# Design review: a nanobody against a Flavobacteriales glycosyltransferase

The starting design is a 113-residue nanobody that sits against a glycosyltransferase from Flavobacteriales, using all three CDR loops and part of its framework. Every structure and binding outcome here is computed from modelled interfaces, not measured.

Target sequence: MTNNKKLLLIFTRNPELGKCKTRLAATIGDKPALAIYTFLLRHTQNITAPLKAAKAVYYSEGIWENDLWDPAIYKKRLQEGEDLGQRMSNAFKEGFAQGYKKIIIIGSDMYDLSTDNLAHAFETLDKDDFVVGPAIDGGYYLLGMTRYAPSLFENKEWGTSSVLKDTLEDIKGERIALLPPKNDIDYYEDLKGIDAFDPFLKK

Starting design: QVQLQESGGGLVQAGGSLRLSCAASGNTSSIKLMGWYRQAPGKEREFVAAITRDDTPLYADSVKGRFTISRDNAKNTVYLQMNSLKPEDTAVYYCASNGRRYWGQGTQVTVSS

A model of the two together, with the target as the first chain:
């Protein structure tokens, strides 16, 4: 039975040369970095399309009408806010205002994520009020909640290793599900041992 | 390359305690996260606990409040203190680093009822 009150928020950056995966690009160049990001976008689309939840894609700079995000499956939105925290906070606030009961946010750059991982994350919100998927680099790859909690998006140094620690401290004492840690793709070293990336690393 | 060596497994009665150790060697400066997974017979490997470079502990719900993870940076070693053990905790425990990229050989923990 599909839970009609589930919403997945997917935060993405428009896949433009020189504007994505810049830390990776510093090692392998802008073109391979864009190709890897585009591959990760396709992966994210592949694992989210069959998920039994409403889905919204939030673009960082502008909504692209003719891209991989099928408008029959995904509602397209623009990220609004002065920083990442405000942008995520506003997306959650909008989702709860529309009547959704379980809202999860992910990025679009995680290879180590599956449809089953997302479905499980929504299931944890049957019993817990928050779900956190810790990223190995000190942020999170997934954050979910059953009520709007704006404090989670305040007073954070976004893009740093302190984000996970500060987030867990904010919800200390709450009913929390903690998912296994996963690796996001941000540096060259994050690609090692994953055969899917080999074609992008050849000359 | 990182190499991980577990120790401290064994047989213990329900309600008892056990301390696992995982010593890391090789390129230890690349380690961002160290932790533990476990696999019971016939089941998939599941997350137990991990500790970040800034000493933030992470626990699976099934072990929270009973297990404590800690680190000794001078020895490049992570410890898992397992208290109030239950028969359901019986499994092979694997040390892992960097999101399951590197694994140890595993150490058996058996909790008798």
């Amino acid at each position: 039975m599909t839970n009609n009150k589930k919403l997945l928020l997917i935060f993405t950056r428009n896949p433009e040369l020189g504007k994505c995966k810049t830390r990776l690009a510093a090692t392998i160049g802008d073109k391979p970095a864009l190709a890897i990001y585009t591959f990760l976008l396709r992966h994210t689309q592949n694992i989210t399309a069959p998920l039994k939840a409403a889905k919204a894609v939030y673009y960082s700079e502008g909504i692209w009408e003719n891209d991989l995000w099928d408008p029959a499956i995904y509602k397209k939105r623009l990220q609004e806010g002065e920083d990442l925290g405000q942008r995520m906070s506003n997306a959650f606030k909008e989702g709860f205002a529309q009547g959704y009961k379980k809202i999860i946010i992910i990025g679009s750059d995680m290879y180590d994520l599956s449809t089953d991982n997302l479905a499980h994350a929504f299931e944890t919100l049957d019993k817990d009020d928050f779900v956190v998927g810790p990223a190995i680099d000190g942020g999170y790859y997934l954050l979910g909640m059953t009520r709007y909690a704006p404090s989670l998006f305040e007073n954070k140094e976004w893009g740093t290793s302190s984000v996970l620690k500060d987030t867990l401290e904010d919800i200390k004492g709450e009913r929390i599900a903690l998912l296994p840690p996963k690796n996001d793709i941000d540096y060259y070293e994050d690609l090692k041992g994953i055969d899917a990336f080999d074609p992008f690393l050849k000359k | 390359q990182v190499q991980l060596q577990e120790s401290g497994g064994g047989l213990v009665q329900a309600g008892g305690s056990l301390r696992l150790s995982c010593a890391a060697s090789g390129n230890t400066s690349s380690i961002k996260l160290m932790g533990w997974y476990r696999q019971a017979p016939g089941k998939e490997r599941e997350f137990v606990a991990a500790i970040t470079r800034d000493d933030t502990p992470l626990y699976a719900d099934s072990v929270k409040g009973r297990f404590t993870i800690s680190r000794d940076n001078a020895k490049n070693t992570v410890y898992l203190q397992m208290n109030s053990l239950k028969p359901e905790d019986t499994a092979v425990y694997y040390c892992a680093s960097n999101g399951r990229r590197y694994w140890g050989q595993g150490t058996q923990v058996t909790v008798s009822s």

Numbering is sequential along each chain and follows no antibody scheme. The centre of the interface is nonpolar. Binder Leu33 and Phe47 flank target Pro181, binder Leu33 and Asn98 rest on target Ile136, and binder Leu58 lies against target Pro134, Leu164 and Leu178. Binder Lys32 and Arg100 form salt bridges with target Asp137 and Asp112, respectively. Like charges also come close, with binder Asp61 near target Asp128 and binder Arg100 near target Lys182.

Each candidate is made from the parent, the best design so far, and compared with it. All changes are in the binder.

## 1. Lys32Ile + Arg101Tyr

Lys32Ile + Arg101Tyr — predicted call: far worse. In the parent, Lys32 in CDR1 pairs with target Asp137, while Arg101 in CDR3 has no stable partner. Isoleucine cannot keep that salt bridge, and tyrosine brings a bulky ring to CDR3. The candidate cannot be placed reliably on the target, so neither change can be singled out. The starting design remains the parent.

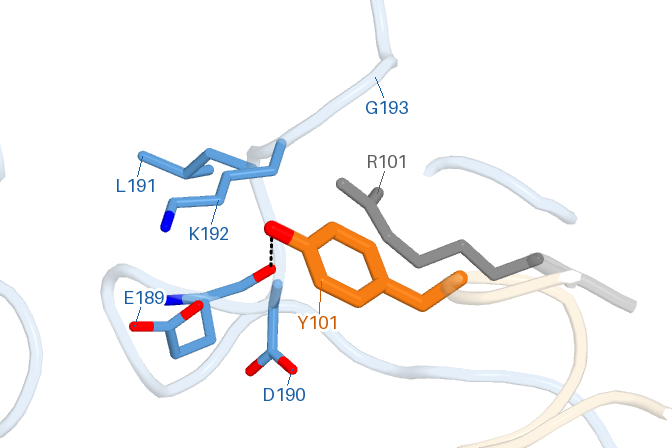
Arg101Tyr near target Glu189, Asp190 and Lys192, with the old side chain in gray, the new one in orange and target residues in blue. Dashes in these pictures mark polar contacts in a single prediction; the text follows the consensus of the predictions, so the two can differ.

## 2. Leu58Phe

For binding to the target, Leu58Phe is predicted to be harmful. Leu58 in CDR2 fits against the nonpolar patch of target Pro134, Leu164 and Leu178, and with phenylalanine no dependable binding mode emerges. Both side chains are hydrophobic, so the likely problem is the size and rigidity of the ring. Leucine stays.

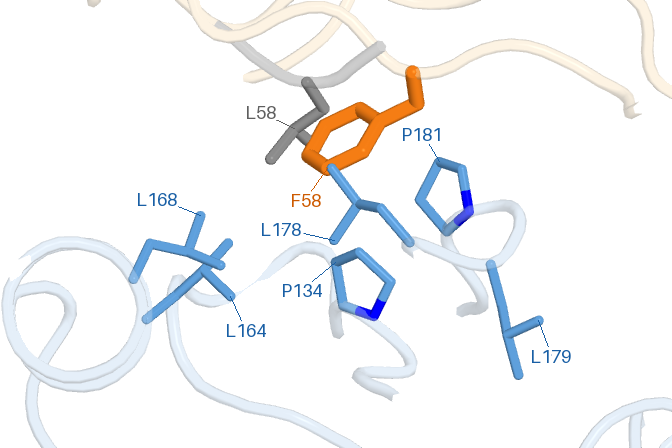
Leu58Phe among target Pro134, Leu164, Leu178 and Pro181.

## 3. Leu33Phe + Leu58Phe

Leu33Phe + Leu58Phe in the binder is expected to lower affinity for the target. The additional ring replaces the CDR1 leucine that spans target Ile136 and Pro181, and the modelled placement is again uncertain. Because Leu58Phe is already unfavorable alone, this candidate says little about position 33. Neither change is kept.

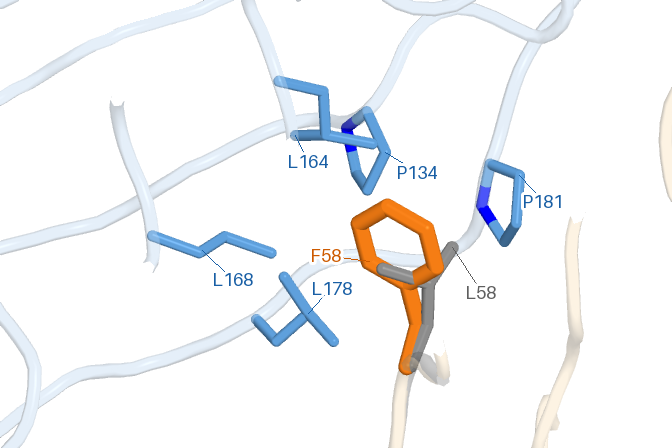
Leu58Phe, overlaid on the parent's pose, beside target Pro134, Leu164 and Leu178.

## 4. Thr56Ser + Tyr59Gly

As far as predicted binding goes, Thr56Ser + Tyr59Gly is strongly detrimental. In the parent's CDR2, Thr56 only grazes target Lys165 and Leu168, and Tyr59 just reaches target Leu178. Such light contacts do not explain why the candidate has no convincing fit. Replacing tyrosine with flexible glycine may loosen the backbone beside binder Leu58, but the pair does not isolate that effect. The parent is unchanged.

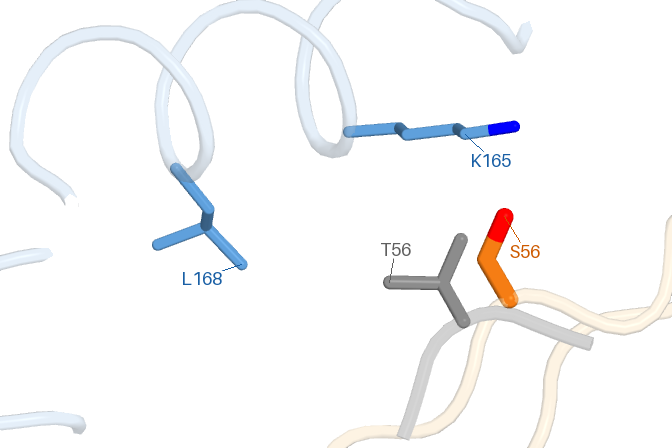
Thr56Ser beside target Lys165 and Leu168.

## 5. Arg101Leu

Provided Arg101Leu is present, the binder's hold on the target is predicted to tighten. Arginine has no lasting contact here, and leucine only brushes target Lys192. Removing a positive charge near that lysine plausibly helps more than the small new contact does. The salt bridge from binder Lys32 to target Asp137 disappears, which suggests that it is dispensable. This candidate becomes the parent.

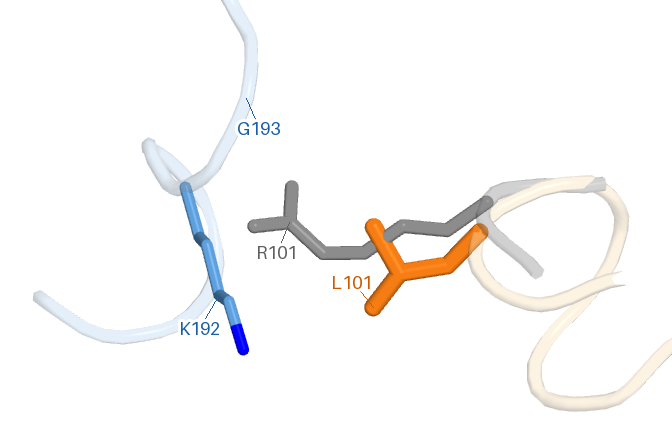
Arg101Leu beside target Lys192 and Gly193.

## 6. Asp54Ile + Thr56Ile

Asp54Ile + Thr56Ile — predicted call: far worse. Asp54 in CDR2 skims target Ser161, Ser162 and Lys165, while Thr56 lightly meets target Lys165 and Leu168. The double change leaves no reliable model of the complex. An aspartate suits a neighborhood of hydroxyls and positive charge, so its loss may be the cost, although the two changes are not separated. Both are dropped.

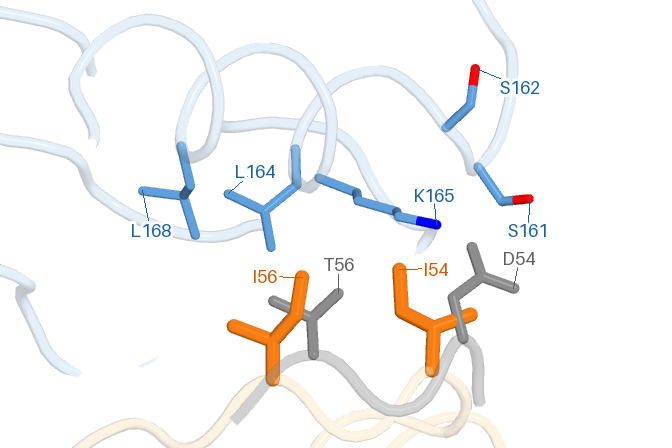
Asp54Ile and Thr56Ile near target Ser161, Ser162, Lys165 and Leu168.

## 7. Leu58Glu + Gly99Val

For binding to the target, Leu58Glu + Gly99Val is predicted to be very harmful. In this parent, Leu58 rests on target Pro134 and Leu178, and Gly99 in CDR3 just reaches target Ile136. The candidate's position on the target is unresolved. Pressing a carboxylate against a nonpolar patch probably strips away its water without supplying a partner, though the valine may also contribute. The parent stands.

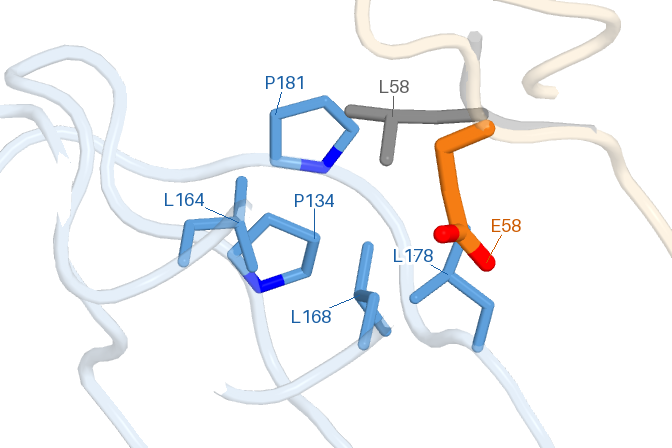
Leu58Glu, overlaid on the parent's pose, among target Pro134, Leu164 and Leu178.

## 8. Ala50Leu + Gly99Pro

Ala50Leu + Gly99Pro in the binder is expected to lower affinity sharply. Ala50 in CDR2 makes marginal contact with target Pro181, as Gly99 does with target Ile136. Leucine could crowd the centre of the interface, and proline could restrict the CDR3 backbone. Without a trustworthy structure for the candidate, both explanations remain guesses. Neither change is kept.

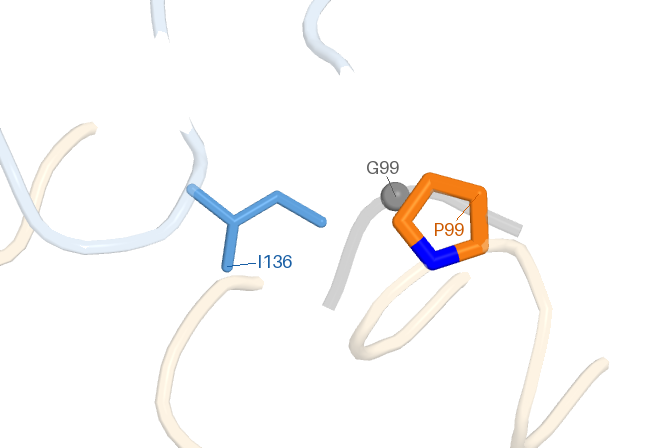
Gly99Pro, overlaid on the parent's pose, beside target Ile136.

## 9. Leu33Val + Thr56Gln

As far as predicted binding goes, Leu33Val + Thr56Gln is strongly detrimental. Valine may be too short to span target Ile136 and Pro181 as Leu33 does. Glutamine puts a longer polar chain where threonine lightly meets target Lys165 and Leu168. No clear binding mode is found, and either change could be responsible. The parent is retained.

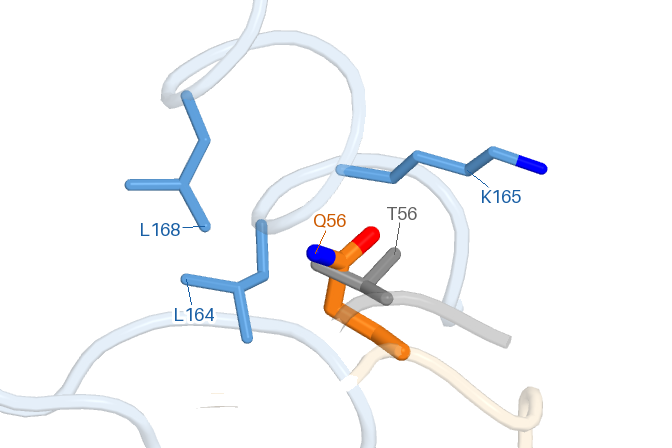
Thr56Gln beside target Leu164, Lys165 and Leu168.

## 10. Pro57Leu + Gly99Thr

With Pro57Leu + Gly99Thr present, the binder's hold on the target is predicted to tighten. Position 57 has no persistent target contact before or after. Position 99 goes from grazing target Ile136 to nestling against target Pro181 and Lys182 and hydrogen bonding to target Asn183. Threonine suits this mixed surface, offering a methyl group for packing and a hydroxyl for bonding.

Its neighbors also engage. The backbone of binder Asn98 bonds to target Asn183, while binder Arg100 lies against that asparagine and bonds to the backbone of target Asp190. Binder Leu58 loses contact with target Leu178. The contacts point to Thr99, though removing the proline could help indirectly. Both changes enter the parent.

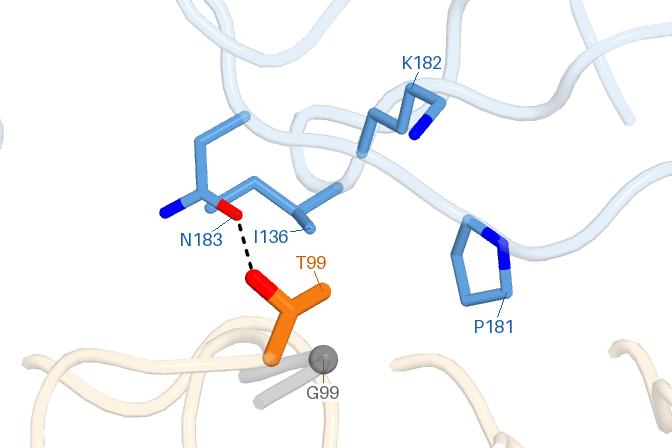
Gly99Thr among target Ile136, Pro181, Lys182 and Asn183.

## 11. Lys32Arg + Arg100Glu

Lys32Arg + Arg100Glu — predicted call: worse. Arg32 keeps the lysine's contact with target Ile136, adds target Asp137 and forms a salt bridge with target Asp190. Glu100, however, finds no stable partner. It gives up the arginine's salt bridge with target Asp112, its packing against target Asn183 and Ile194, and its bonds to the target backbone at Asp190 and Lys192.

Binder Asn98 and Thr99 also lose their hydrogen bonds to target Asn183. The CDR3 losses appear to outweigh the CDR1 gains, and the parent stays.

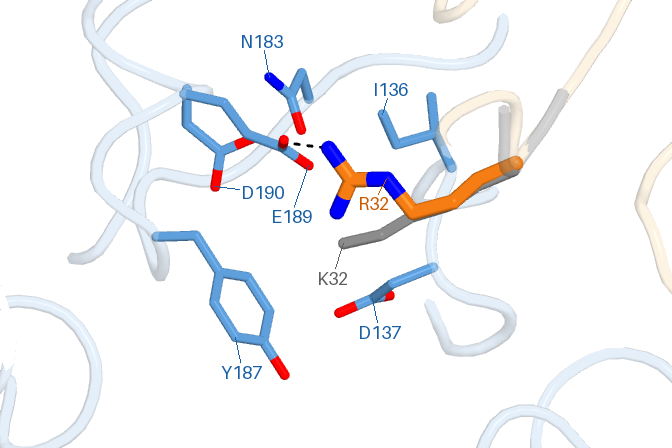
Lys32Arg near target Ile136, Asp137 and Asp190.

## 12. Ala50Gly

For binding to the target, Ala50Gly is predicted to be largely inconsequential. The alanine's faint contact with target Pro181 disappears, and binder Leu58 regains target Leu178. The methyl group seems to contribute little in this parent. With no clear gain, alanine stays.

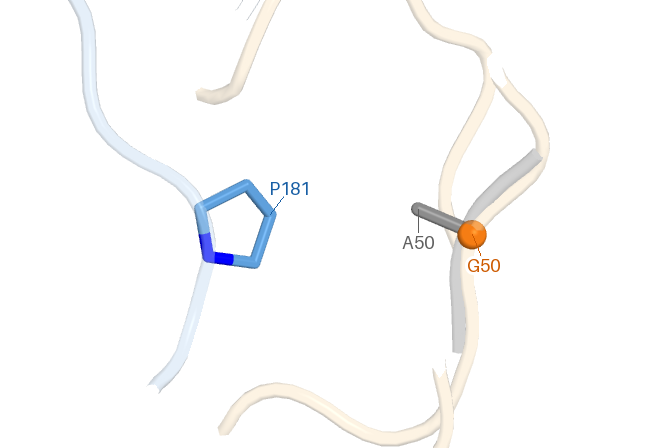
Ala50Gly beside target Pro181.

## 13. Asp54Asn + Thr99Asn

Asp54Asn + Thr99Asn in the binder is expected to lower affinity for the target. Asn54 turns a glancing contact into a hydrogen bond with the backbone of target Ser161. Asn99 still lies against target Pro181 and Lys182, but bonds to the backbone of that proline in place of target Asn183.

Binder Arg100 also leaves target Asn183, loses its bonds to the target backbone and comes near the like charge of target Lys182. The new hydrogen bonds apparently do not compensate for a poorly seated CDR3. Neither change is kept.

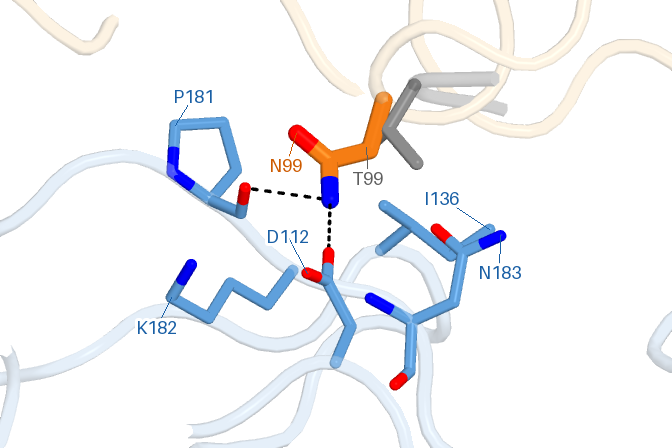
Thr99Asn near target Pro181, Lys182 and Asn183.

## 14. Thr56Ile + Leu58Val

As far as predicted binding goes, Thr56Ile + Leu58Val is beneficial. Where threonine only skims the target helix, Ile56 settles against its Leu164, Lys165 and Leu168. The leucines and the lysine's hydrocarbon stem make a natural surface for an aliphatic side chain. Val58 keeps target Pro181 and exchanges target Pro134 for Leu178, and binder Ala50 now presses on target Pro181 too.

The smaller valine may let CDR2 sit closer, but neither change is tested alone. Thr56Ile also appears in candidate 6, so that loss probably reflects Asp54Ile or the different surrounding residues. This candidate becomes the parent.

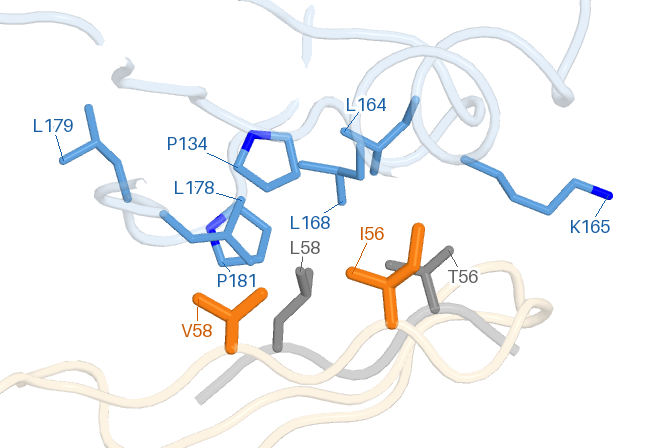
Thr56Ile and Leu58Val beside target Leu164, Lys165, Leu168, Leu178 and Pro181.

## 15. Ile56Val + Arg100Lys

With Ile56Val + Arg100Lys present, the binder's hold on the target is predicted to loosen. The shorter Val56 keeps target Leu164 and Leu168 but loses Lys165. In this parent, Arg100 only just reaches target Asp112, and lysine restores a salt bridge there. Binder Leu101 also gains packing against target Lys192.

Binder Asn98 and Thr99, however, lose their hydrogen bonds to target Asn183. Those bonds and the fuller helix contact together seem to matter more than the gains. The parent stands.

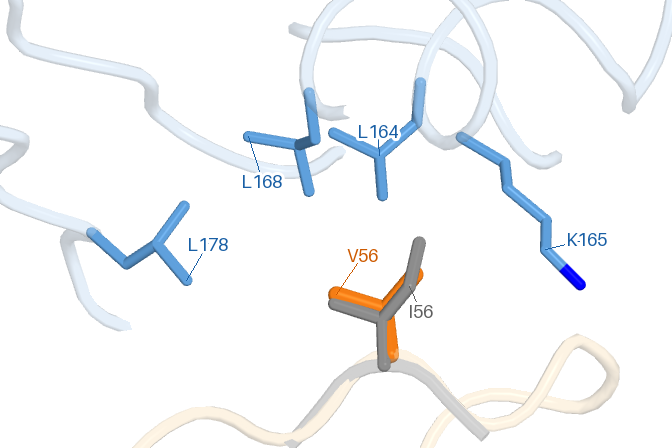
Ile56Val beside target Leu164, Lys165 and Leu168.

## 16. Val58Asn

Val58Asn — predicted call: far worse. Valine rests on target Leu178 and Pro181, and with asparagine the binder can no longer be placed reliably. The two residues are similar in size, so polarity is the likely cause, as those target side chains offer an amide no hydrogen bonds. Valine stays.

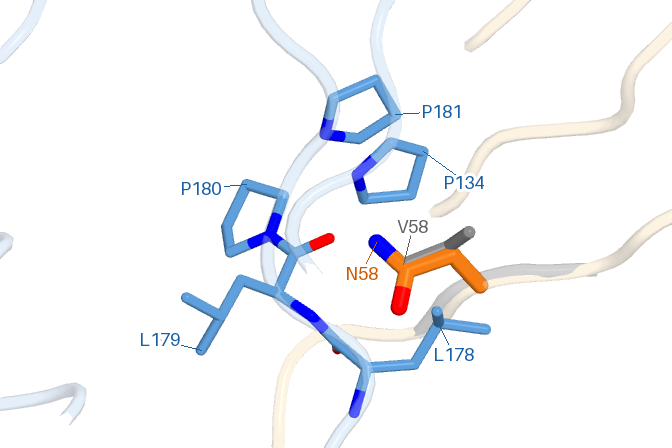
Val58Asn, overlaid on the parent's pose, near target Pro134, Leu178 and Pro181.

## 17. Ile56Val + Thr99Val

Ile56Val + Thr99Val in the binder is expected to lower affinity for the target. Val56 again falls short of target Lys165. Val99 has threonine's shape and keeps target Pro181 and Lys182, but lacks the hydroxyl and loses target Asn183. Binder Asn98 loses its bond to that asparagine too, and binder Leu101 loses its contact with target Glu189 and its backbone bond to target Lys192.

The hydroxyl may help position the whole loop, although its effect is not separated from that of Ile56Val. The parent is retained.

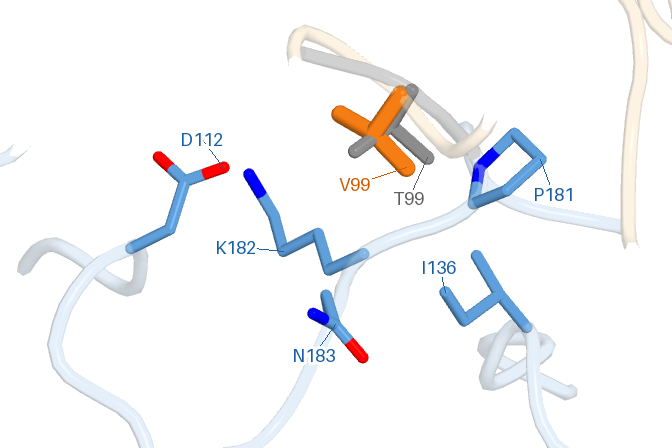
Thr99Val near target Pro181, Lys182 and Asn183.

## The resulting design

Candidate 14 is the best overall, carrying Thr56Ile + Pro57Leu + Leu58Val + Gly99Thr + Arg101Leu. It is predicted to bind far better than the starting design, and its interface is modelled with confidence.

Final sequence: QVQLQESGGGLVQAGGSLRLSCAASGNTSSIKLMGWYRQAPGKEREFVAAITRDDILVYADSVKGRFTISRDNAKNTVYLQMNSLKPEDTAVYYCASNTRLYWGQGTQVTVSS

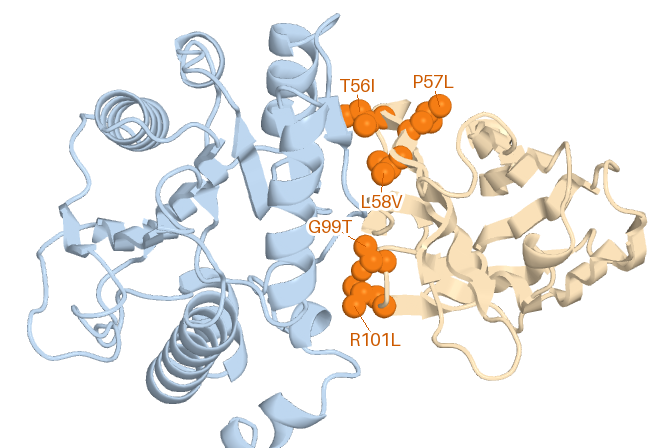
The whole final complex, with the target in pale blue, the binder in pale orange and the side chains that differ from the start as orange spheres.

## What this target wants from a binder

The predictions favor a closely fitted nonpolar centre around target Pro181, formed by binder Leu33, Phe47, Ala50 and Val58. Binder Lys32, Leu33 and Asn98 cover target Ile136 alongside it. Position 58 needs a modest aliphatic side chain, and does best as valine paired with Ile56 against the target helix.

In CDR3, they favor threonine at 99, which joins the backbone of binder Asn98 in hydrogen bonding to target Asn183. Leucine is preferred to arginine at 101, beside target Lys192. Arg100 is worth keeping provisionally, since its replacements occur only in unfavorable pairs.

The clearest things to avoid are aromatic or polar side chains at binder position 58. Paired changes also suggest caution about resizing Leu33, enlarging Ala50, making Asp54 hydrophobic, shortening Ile56 or reducing Tyr59 to glycine. In these predictions, a new salt bridge or hydrogen bond does not pay off when it comes with a loss of CDR3 contacts to target Asn183.